The surface this nanobody covered on peptide deformylase, an enzyme from the Bacteroidota/Chlorobiota group, was a cleft built from loops, short strands and helices. It mixed hydrophobic side chains with exposed backbone groups and several acidic residues. The structures and all effects on binding described here came from computation, not from experiment.

Target sequence: MVLPIYTYGQSVLREPAPPLDPDAPGFDREAFSALVDDMIDTMHEANGIGLAAPQIGKLLRVFVIDLSPYAEDIAEEHGGETPEWATRPLALINPVIGPVEEARSESFEEGCLSIPDLREEVVRPDMITLRFLNREFEPIEMIASGMLARVVQHELDHLDGVLFVDHISALRKRMIKRRLKRMASGDVEAEYPIQAPA

Starting nanobody: QVQLVETGGGSVQAGDSLTLSCAASERIINFYEIGWYRQVPGKEREPVAALSLRDGTANYADSVEGRFTISRDNAKNTMYLRMSSLKPEDTAVYYCAAAITYRKQFRKTYWGQGTQVTVSS

The two are predicted to dock like this:
């Protein structure tokens, strides 16, 4: 099911998401799996490669990504074989990242499905340590680099109530301030279903 | 790590032709779009020419249309800007650029270091 994406100004985008406990009494694994499917459907409808649960109004420590449209390019960087994580959509539950000594700063233009039609240069490390539970709740540990590192850091920020516009220069923040204020007042449109602030 | 290196800049007279080259460290067909930009000191970098690698469509700034041609040689991993009927107003540092886009959320643009073009009256 495609769900509406909450846009800039919605309070849920600024709240930290608590960790999931799949062993807690009353945790419904079937309902959670359906939510992951809805997040993937929503991400695909919006033509995105990442979506975090706060963006669909849920304070849960989970996001989804799909790098499979770029599998050929990724395989080229990995000795000609597509890594498992680039073959299909992936859910990352309770993700944790950390530094890598060899990491270098890299700039990408970032956009966000919750902030339509805005792109800004964001500097982030090009390599990270990454630990998470997959949708079967199995622990995964790896070094992420390249586009995987970029998208994971972007989506993990959402779980901490951080948006990509928090990382841009003070000059750029001033230049887009009016645009963001209008968006926060509900003056926002997208070609996918959205839930704008009232 | 994509690296782009421009060559072919220099000083010429108004009316002359000049061809800029940009060698890429990766296959050019891996990019969504390639282009040339220019910058005059004190001004922002402005687009000059762009070539979509999805459909082969080229677009030019109004000021250079009919005089400049963007092209590529996939075998040499090189893009070109052929500049004819040069004017003093074309004096600038010229940069090649290549971009990869990732759906609506991410874009990585790689830039060359630039090459100076000076056109005298």
């Amino acid at each position: 099911m495609v769900l509406p994406i909450y846009t800039y100004g919605q309070s849920v985008l600024r709240e930290p998401a608590p960790p999931l406990d799949p062993d807690a009494p009353g945790f419904d694994r079937e309902a959670f799996s359906a939510l992951v499917d809805d997040m993937i459907d929503t991400m695909h409808e919006a033509n995105g490669i990442g979506l975090a649960a706060p963006q669909i109004g849920k304070l849960l420590r989970v996001f989804v990504i799909d790098l499979s449209p770029y599998a050929e390019d990724i395989a080229e960087e990995h000795g000609g074989e597509t890594p498992e994580w680039a073959t299909r959509p992936l859910a990352l539950i309770n993700p944790v990242i950390g530094p890598v000594e060899e990491a270098r700063s890299e700039s990408f233009e970032e956009g966000c499905l919750s902030i339509p039609d805005l792109r800004e240069e964001v500097v982030r490390p090009d390599m990270i340590t990454l630990r998470f539970l997959n949708r079967e709740f199995e622990p995964i540990e790896m070094i992420a680099s390249g586009m995987l590192a970029r998208v994971v850091q972007h989506e993990l920020d959402h779980l901490d109530g951080v948006l990509f516009v928090d990382h841009i220069s003070a000059l750029r923040k001033r230049m887009i301030k009016r645009r963001l204020k209008r968006m926060a007042s509900g003056d926002v449109e997208a070609e996918y279903p959205i839930q704008a602030p009232a | 790590q994509v690296q782009l290196v421009e060559t072919g800049g220099g000083s010429v007279q108004a009316g002359d032709s000049l061809t800029l080259s940009c060698a890429a460290s990766e296959r050019i067909i891996n990019f969504y779009e390639i282009g040339w930009y220019r910058q005059v000191p004190g001004k922002e970098r402005e687009p000059v020419a762009a070539l979509s690698l999805r459909d082969g469509t080229a677009n030019y700034a109004d000021s250079v249309e009919g005089r400049f041609t963007i092209s590529r040689d996939n075998a040499k991993n090189t893009m070109y800007l052929r500049m004819s009927s040069l004017k003093p107003e074309d004096t600038a540092v010229y940069y090649c650029a290549a971009a990869i886009t990732y759906r609506k959320q991410f874009r990585k643009t790689y830039w060359g270091q630039g090459t100076q073009v000076t056109v005298s009256s």

Numbering runs sequentially along each chain and follows no antibody scheme. The starting binder made its steady contacts through CDR3, from Tyr102 to Lys108. Each mutant was built on the best design so far, called the reference, and compared with it. At first, the starting design filled that role.

The first mutant combined Lys104→Gln, Gln105→Phe and Lys108→Ser. Lys104 had lain against the target's Asn47 and Leu113, Gln105 had hydrogen-bonded to its Ile49, Gly50, Gly111 and Glu155, and Lys108 had rested on its Phe108. Predicted affinity fell sharply, and no reliable binding mode emerged. Phenylalanine cannot make glutamine's side-chain hydrogen bonds, which may have contributed.

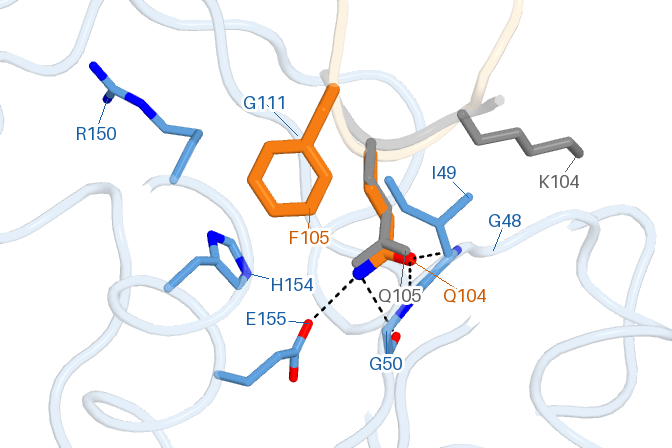
Gln105→Phe and Lys104→Gln near the target's Ile49, Gly50 and Glu155, with old side chains gray, new ones orange and target residues blue. In every panel, a dashed line is a polar contact in that particular model; the text follows the consensus of the predictions, so the two can differ.

Next came Arg27→Leu, Tyr102→Phe and Phe106→Ser. Arg27, in CDR1, had no lasting contact. Tyr102 had packed against the target's Tyr70, Phe108 and Met147, and Phe106 had filled a pocket lined by Ile49, Glu110, Met147, Arg150, Val151 and His154. The mutant came out far behind in the prediction and could not be placed with confidence. A small, polar serine would probably leave that pocket largely empty.

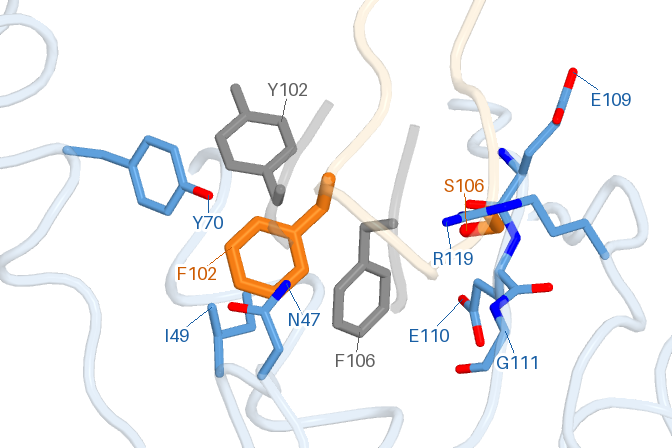
Phe106→Ser and Tyr102→Phe, overlaid on the reference pose, with the target's Ile49, Tyr70 and Glu110.

Tyr102→Asn was tested with Arg103→Lys and Arg107→Tyr. Beside the packing of Tyr102, Arg103 had hydrogen-bonded to the target's Asn47 and lain across Gly48, Ile49 and Pro69, while Arg107 had paired its backbone with Glu109. The set was predicted to be strongly deleterious. With the pose uncertain, loss of the ring at 102 was only one possible cause.

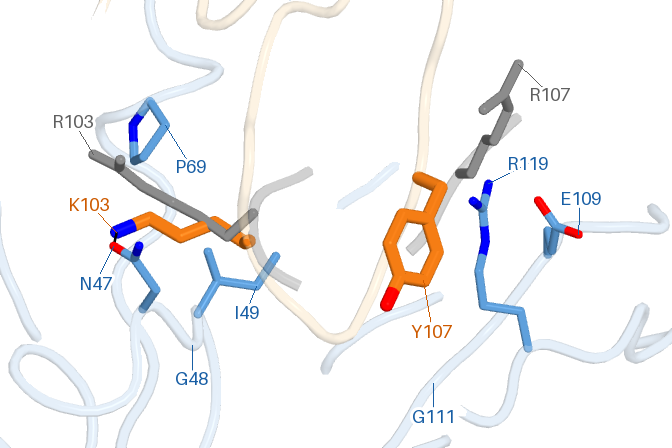
Arg103→Lys and Arg107→Tyr with the target's Asn47, Pro69 and Glu109.

Another mutant carried Tyr102→Arg, Lys104→Gly and Arg107→Ser, replacing binder side chains that had leaned on the target's Tyr70, Leu113 and Glu109, respectively. It trailed the reference badly in the prediction, with no dependable pose. A charge in a hydrophobic patch, together with a more flexible loop, could account for this.

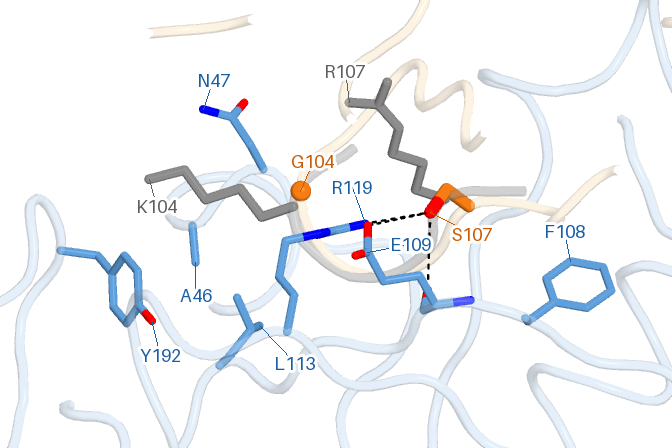
Lys104→Gly and Arg107→Ser with the target's Asn47, Glu109 and Leu113.

Arg103→Ile, Lys104→Tyr and Gln105→His rewrote the stretch of CDR3 that had run along the target's loop from Asn47 to Gly50. Computed affinity dropped steeply, and the model did not settle on a complex. Branched and ring-shaped side chains may have fitted poorly where slender polar ones had lain.

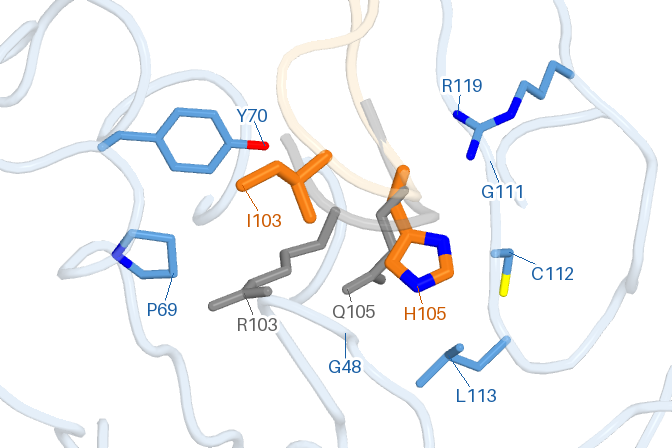
Gln105→His and Arg103→Ile with the target's Gly48, Pro69 and Gly111.

The same binder positions, with their hydrogen bonds to that loop, then received Arg103→Trp, Lys104→Asn and Gln105→Asn. The predicted penalty was large, and the placement was again unreliable. Tryptophan added bulk while both asparagines shortened the loop's reach, but these effects could not be separated.

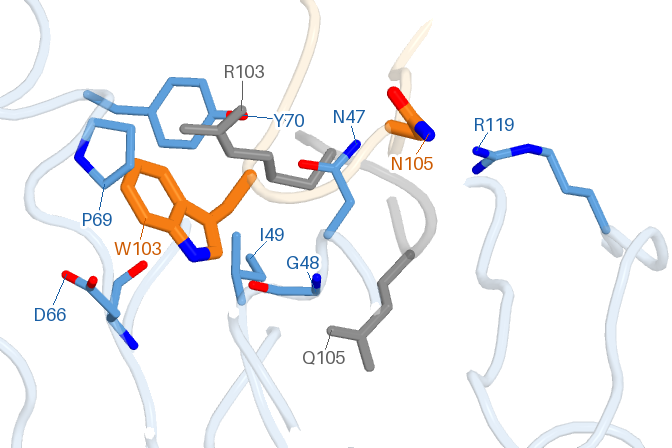
Gln105→Asn and Arg103→Trp, overlaid on the reference pose, with the target's Asn47, Ile49 and Pro69.

Arg103→Gly, Lys104→Arg and Gln105→Asn also altered the binder residues facing the target's Asn47, Leu113 and Glu155. This combination was predicted to be about neutral, so the reference stayed. Gly103 kept only a backbone hydrogen bond to the target's Tyr70, and Asn105 no longer reached Gly50 or Glu155. Arg104, however, gained a salt bridge with Glu191, a hydrogen bond to the Ala46 backbone and packing on Tyr192. Gains and losses plausibly cancelled.

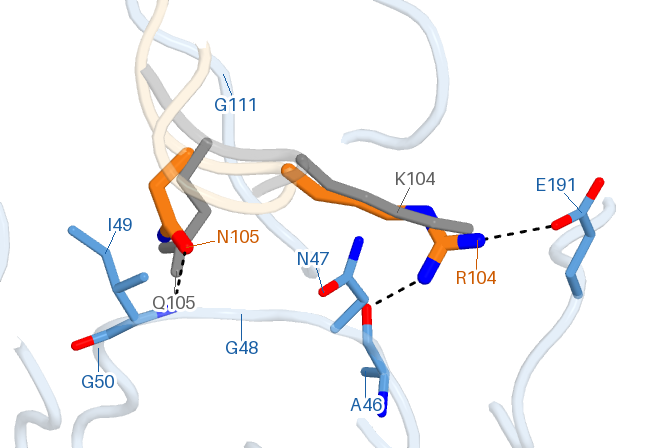
Lys104→Arg and Gln105→Asn with the target's Ala46, Ile49 and Glu191.

Lys104→Arg was then joined by Tyr32→Glu in CDR1 and Arg54→Ala in CDR2. Of the old residues, only Lys104 had steady contacts, at the target's Asn47, Leu113 and Arg119. Predicted affinity rose, and this mutant became the reference. Arg104 again reached the target's Ala46, Glu191 and Tyr192, whereas Glu32 and Ala54 found no regular partner. The broad guanidinium group, able to pack and donate hydrogen bonds at once, was the likeliest source of the gain, though it was not tested alone.

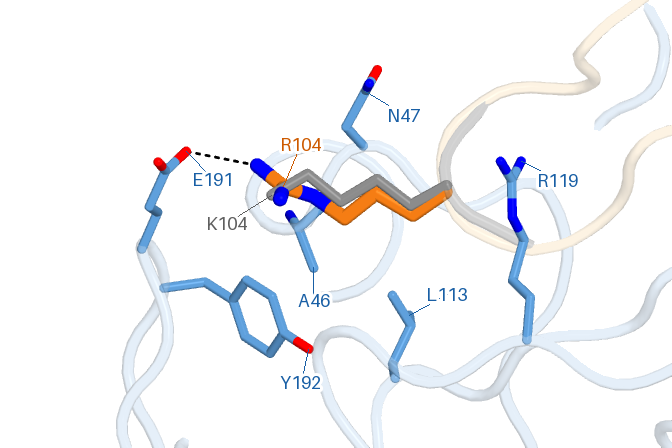
Lys104→Arg with the target's Ala46, Glu191 and Tyr192.

On this background came Ile100→Phe, Arg103→Gly and Arg107→Trp. Ile100 had no steady contact, Arg103 had covered the target's Asn47 and Pro69, and Arg107 now formed a salt bridge with Glu109 while sitting near the like-charged Arg119. The mutant came out behind in the prediction. Phe100 merely grazed the target's Asp73, and Trp107 spread over Glu109, Glu110, Gly111 and Arg119. Gly103 gave up its side-chain contacts, a plausible cost with no new gain at 104 to offset it.

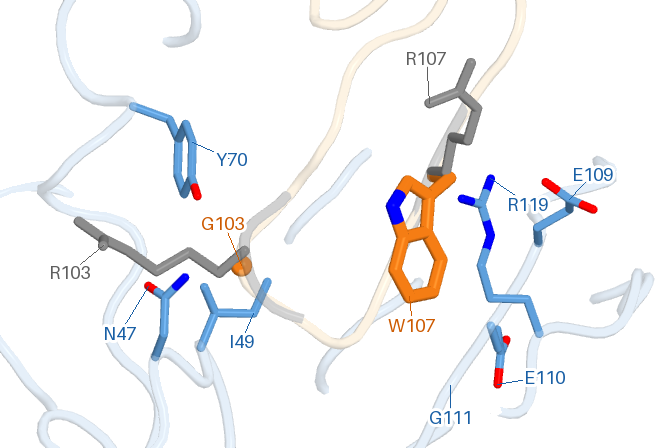
Arg107→Trp and Arg103→Gly with the target's Asn47, Glu109 and Arg119.

Thr101→Leu, Tyr102→Lys and Phe106→Tyr changed a binder residue that had brushed the target's Tyr70 and Arg119, along with both aromatics packed against Met147. They were predicted to be highly deleterious, leaving no trustworthy pose. The pocket may have had no room for an extra hydroxyl, or the charge at 102 may have been enough to disrupt the fit.

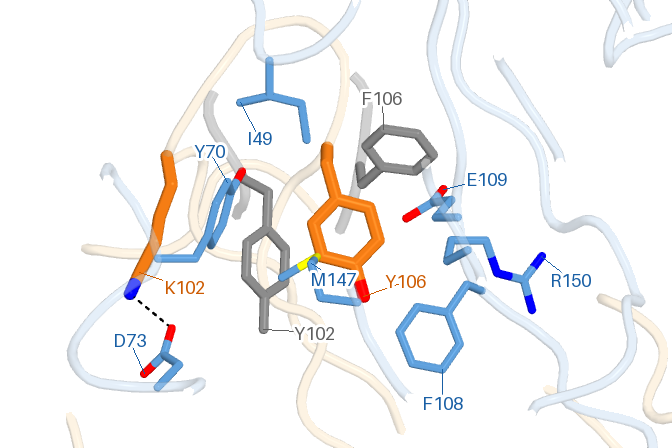
Phe106→Tyr and Tyr102→Lys with the target's Ile49, Tyr70 and Met147.

Ala99→Thr and Thr101→Gln, at CDR3 positions with little or no contact, were combined with Arg107→Trp, which removed the arginine lying between the target's Glu109 and Arg119. The mutant came out ahead in the prediction and took over as the reference. Trp107 kept the backbone pairing with Glu109 and packed on Glu109, Glu110 and Arg119, while Thr99 and Gln101 touched the target only lightly. The binder's Glu32 now formed a salt bridge with Arg119. Exchanging a repulsion for an attraction probably helped, suggesting that the earlier Trp107 mutant had suffered from its other substitutions.

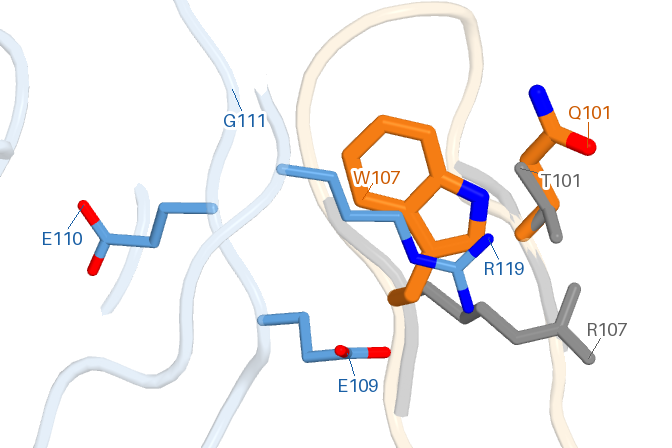
Arg107→Trp and Thr101→Gln with the target's Glu109, Glu110 and Arg119.

Glu32→Leu, Tyr102→Phe and Phe106→Ile altered that salt-bridging residue and the two aromatics beside the target's Met147. Predicted affinity fell a long way. Leu32 scarcely met the target's Arg119, Phe102 lost Phe108, and Ile106 no longer reached Glu110, Val151 or His154. Hydrophobicity alone seemed insufficient at 106, although the lost salt bridge may also have mattered.

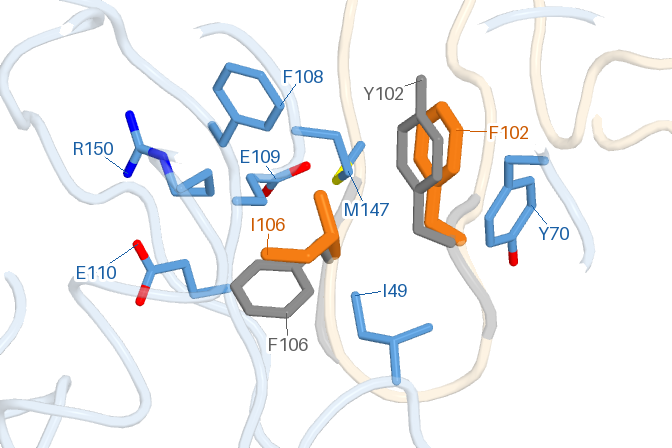
Phe106→Ile and Tyr102→Phe with the target's Ile49, Phe108 and Met147.

The following mutant contained Glu26→Arg, Gln105→His and Phe106→Gln. Glu26, in CDR1, had sat near the target's like-charged Asp73, while Gln105 and Phe106 had occupied the cleft by Glu155 and His154. The prediction put it far behind. The binder adopted a different pose, with His105 on the target's Glu189 and Gln106 just touching Asp117. This suggested that the original pair had helped hold CDR3 in place.

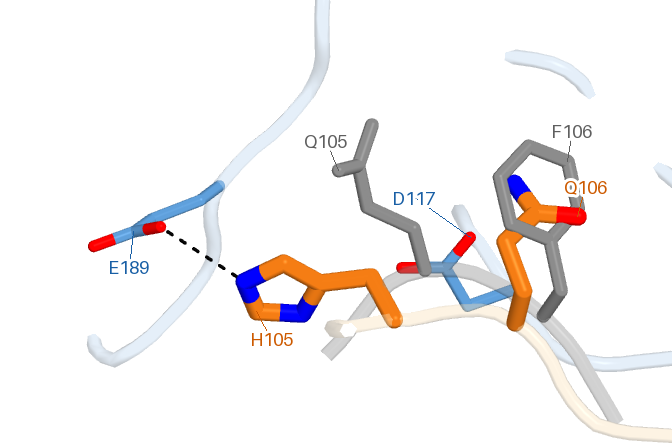
Gln105→His and Phe106→Gln with the target's Asp117 and Glu189, the reference binder overlaid on the mutant's pose.

Glu26→Asn, Thr99→Ser and Tyr102→Phe were milder in chemistry. The old residues had respectively neighbored the target's Asp73, skimmed Arg119, and packed on Tyr70, Phe108 and Met147. Computed affinity declined. Phe102 retained those partners, Ser99 lost its faint contact, Asn26 lightly touched the target's Asp73 and Glu76, and the binder's Arg27 gained a salt bridge with the target's Glu72. These contacts did not explain the decline.

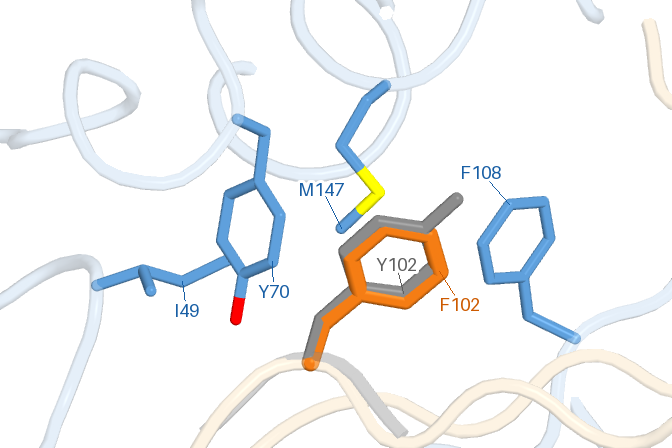
Tyr102→Phe with the target's Tyr70, Phe108 and Met147.

Glu26→Asn, near the target's Asp73, was also tried with Arg103→Pro and Arg104→Tyr. The two arginines had together spanned the target from Tyr70 past Asn47 to Glu191. A large loss of affinity was predicted. Pro103 and Tyr104 only packed on Asn47, and the hydrogen bonds and salt bridge at both positions vanished. Proline lacks a backbone NH and restricts the chain, so it may have distorted the loop.

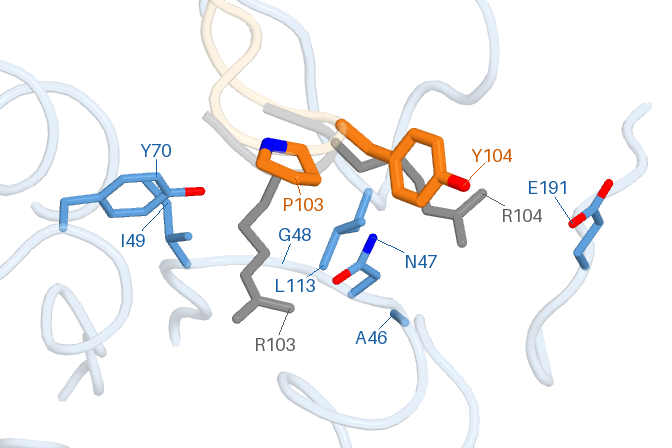
Arg104→Tyr and Arg103→Pro with the target's Asn47, Tyr70 and Glu191.

Gln101→Leu, Tyr102→Met and Lys108→Trp followed. Gln101 and Tyr102 had both touched the target's Tyr70, and Lys108 had packed on Phe108, bonded to the Ser107 backbone and formed a salt bridge with Glu106. The trio was predicted to be markedly deleterious. Met102 traded the target's Phe108 for Ile49, and Trp108 lay on Phe108, Gly146, Met147 and Arg150. The polar links at 108 disappeared, as did the bridge from the binder's Glu32 to the target's Arg119, and the new packing apparently did not compensate.

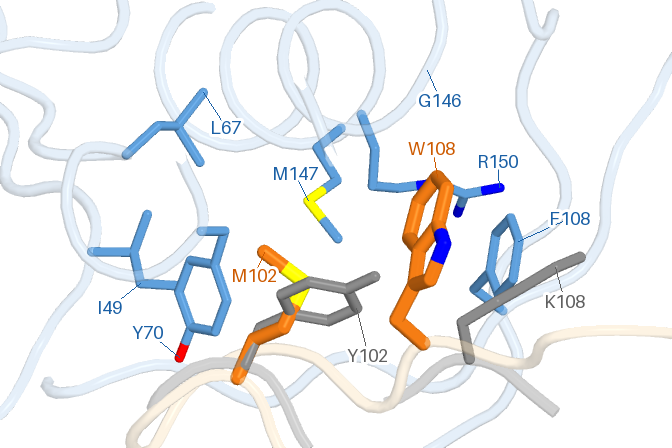
Lys108→Trp and Tyr102→Met with the target's Phe108, Met147 and Arg150.

Asn30→Lys in CDR1 was combined with Ser52→Arg and Leu53→Val in CDR2, all at positions without steady target contacts. The set was predicted to be beneficial and became the reference. Lys30 formed a salt bridge with the target's Asp73, while Arg52 and Val53 remained without partners. A positive charge beside this acidic helix was the most plausible explanation, though indirect effects from CDR2 could not be excluded.

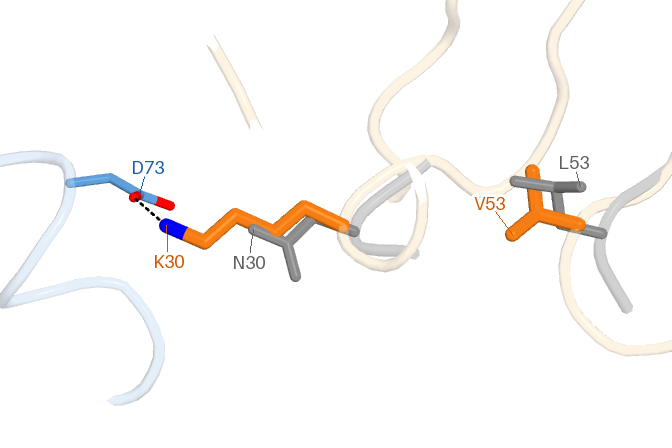
Asn30→Lys and Leu53→Val with the target's Asp73.

That mutant was the best overall, far ahead of the starting design in the prediction and with a confidently modelled interface. It carried Asn30→Lys, Tyr32→Glu, Ser52→Arg, Leu53→Val, Arg54→Ala, Ala99→Thr, Thr101→Gln, Lys104→Arg and Arg107→Trp.

Final nanobody: QVQLVETGGGSVQAGDSLTLSCAASERIIKFEEIGWYRQVPGKEREPVAALRVADGTANYADSVEGRFTISRDNAKNTMYLRMSSLKPEDTAVYYCAATIQYRRQFWKTYWGQGTQVTVSS

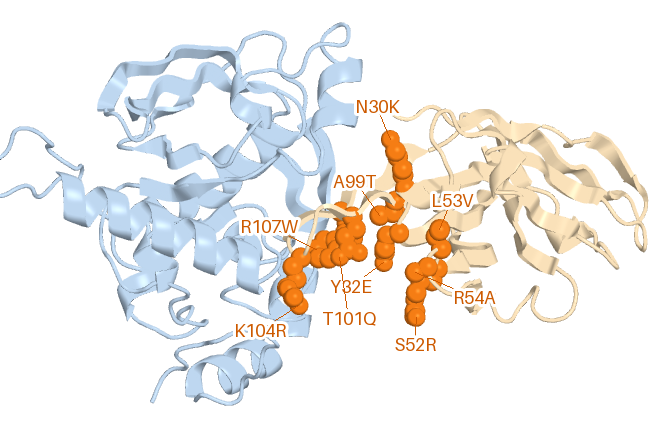
The whole final complex, with the target pale blue, the binder pale orange and side chains that differ from the start as orange spheres.

For this target, the predictions favored an interface carried by binder positions 102 to 108. They favored tyrosine at 102 against the target's Tyr70, Phe108 and Met147, phenylalanine at 106 in the pocket by Val151 and His154, and between them a glutamine at 105 long enough to bond with Gly50 and Glu155. Arginine suited 103, along the target's Asn47 loop, and 104, where it reached Glu191. Tryptophan at 107 covered the target's Glu109 and Arg119, and lysine at 108 met Glu106. At the rim, the preferred designs matched charges, setting the binder's Lys30 against the target's Asp73 and its Glu32 against Arg119.

The predictions disfavored mutants that replaced Tyr102 or Phe106, even conservatively, or that placed rings at 105, proline at 103 or tryptophan at 108. Because every substitution was tested in company, these preferences remain inferences. Together they favored preserving the aromatic packing and hydrogen bonds in the cleft while adding complementary charges around it.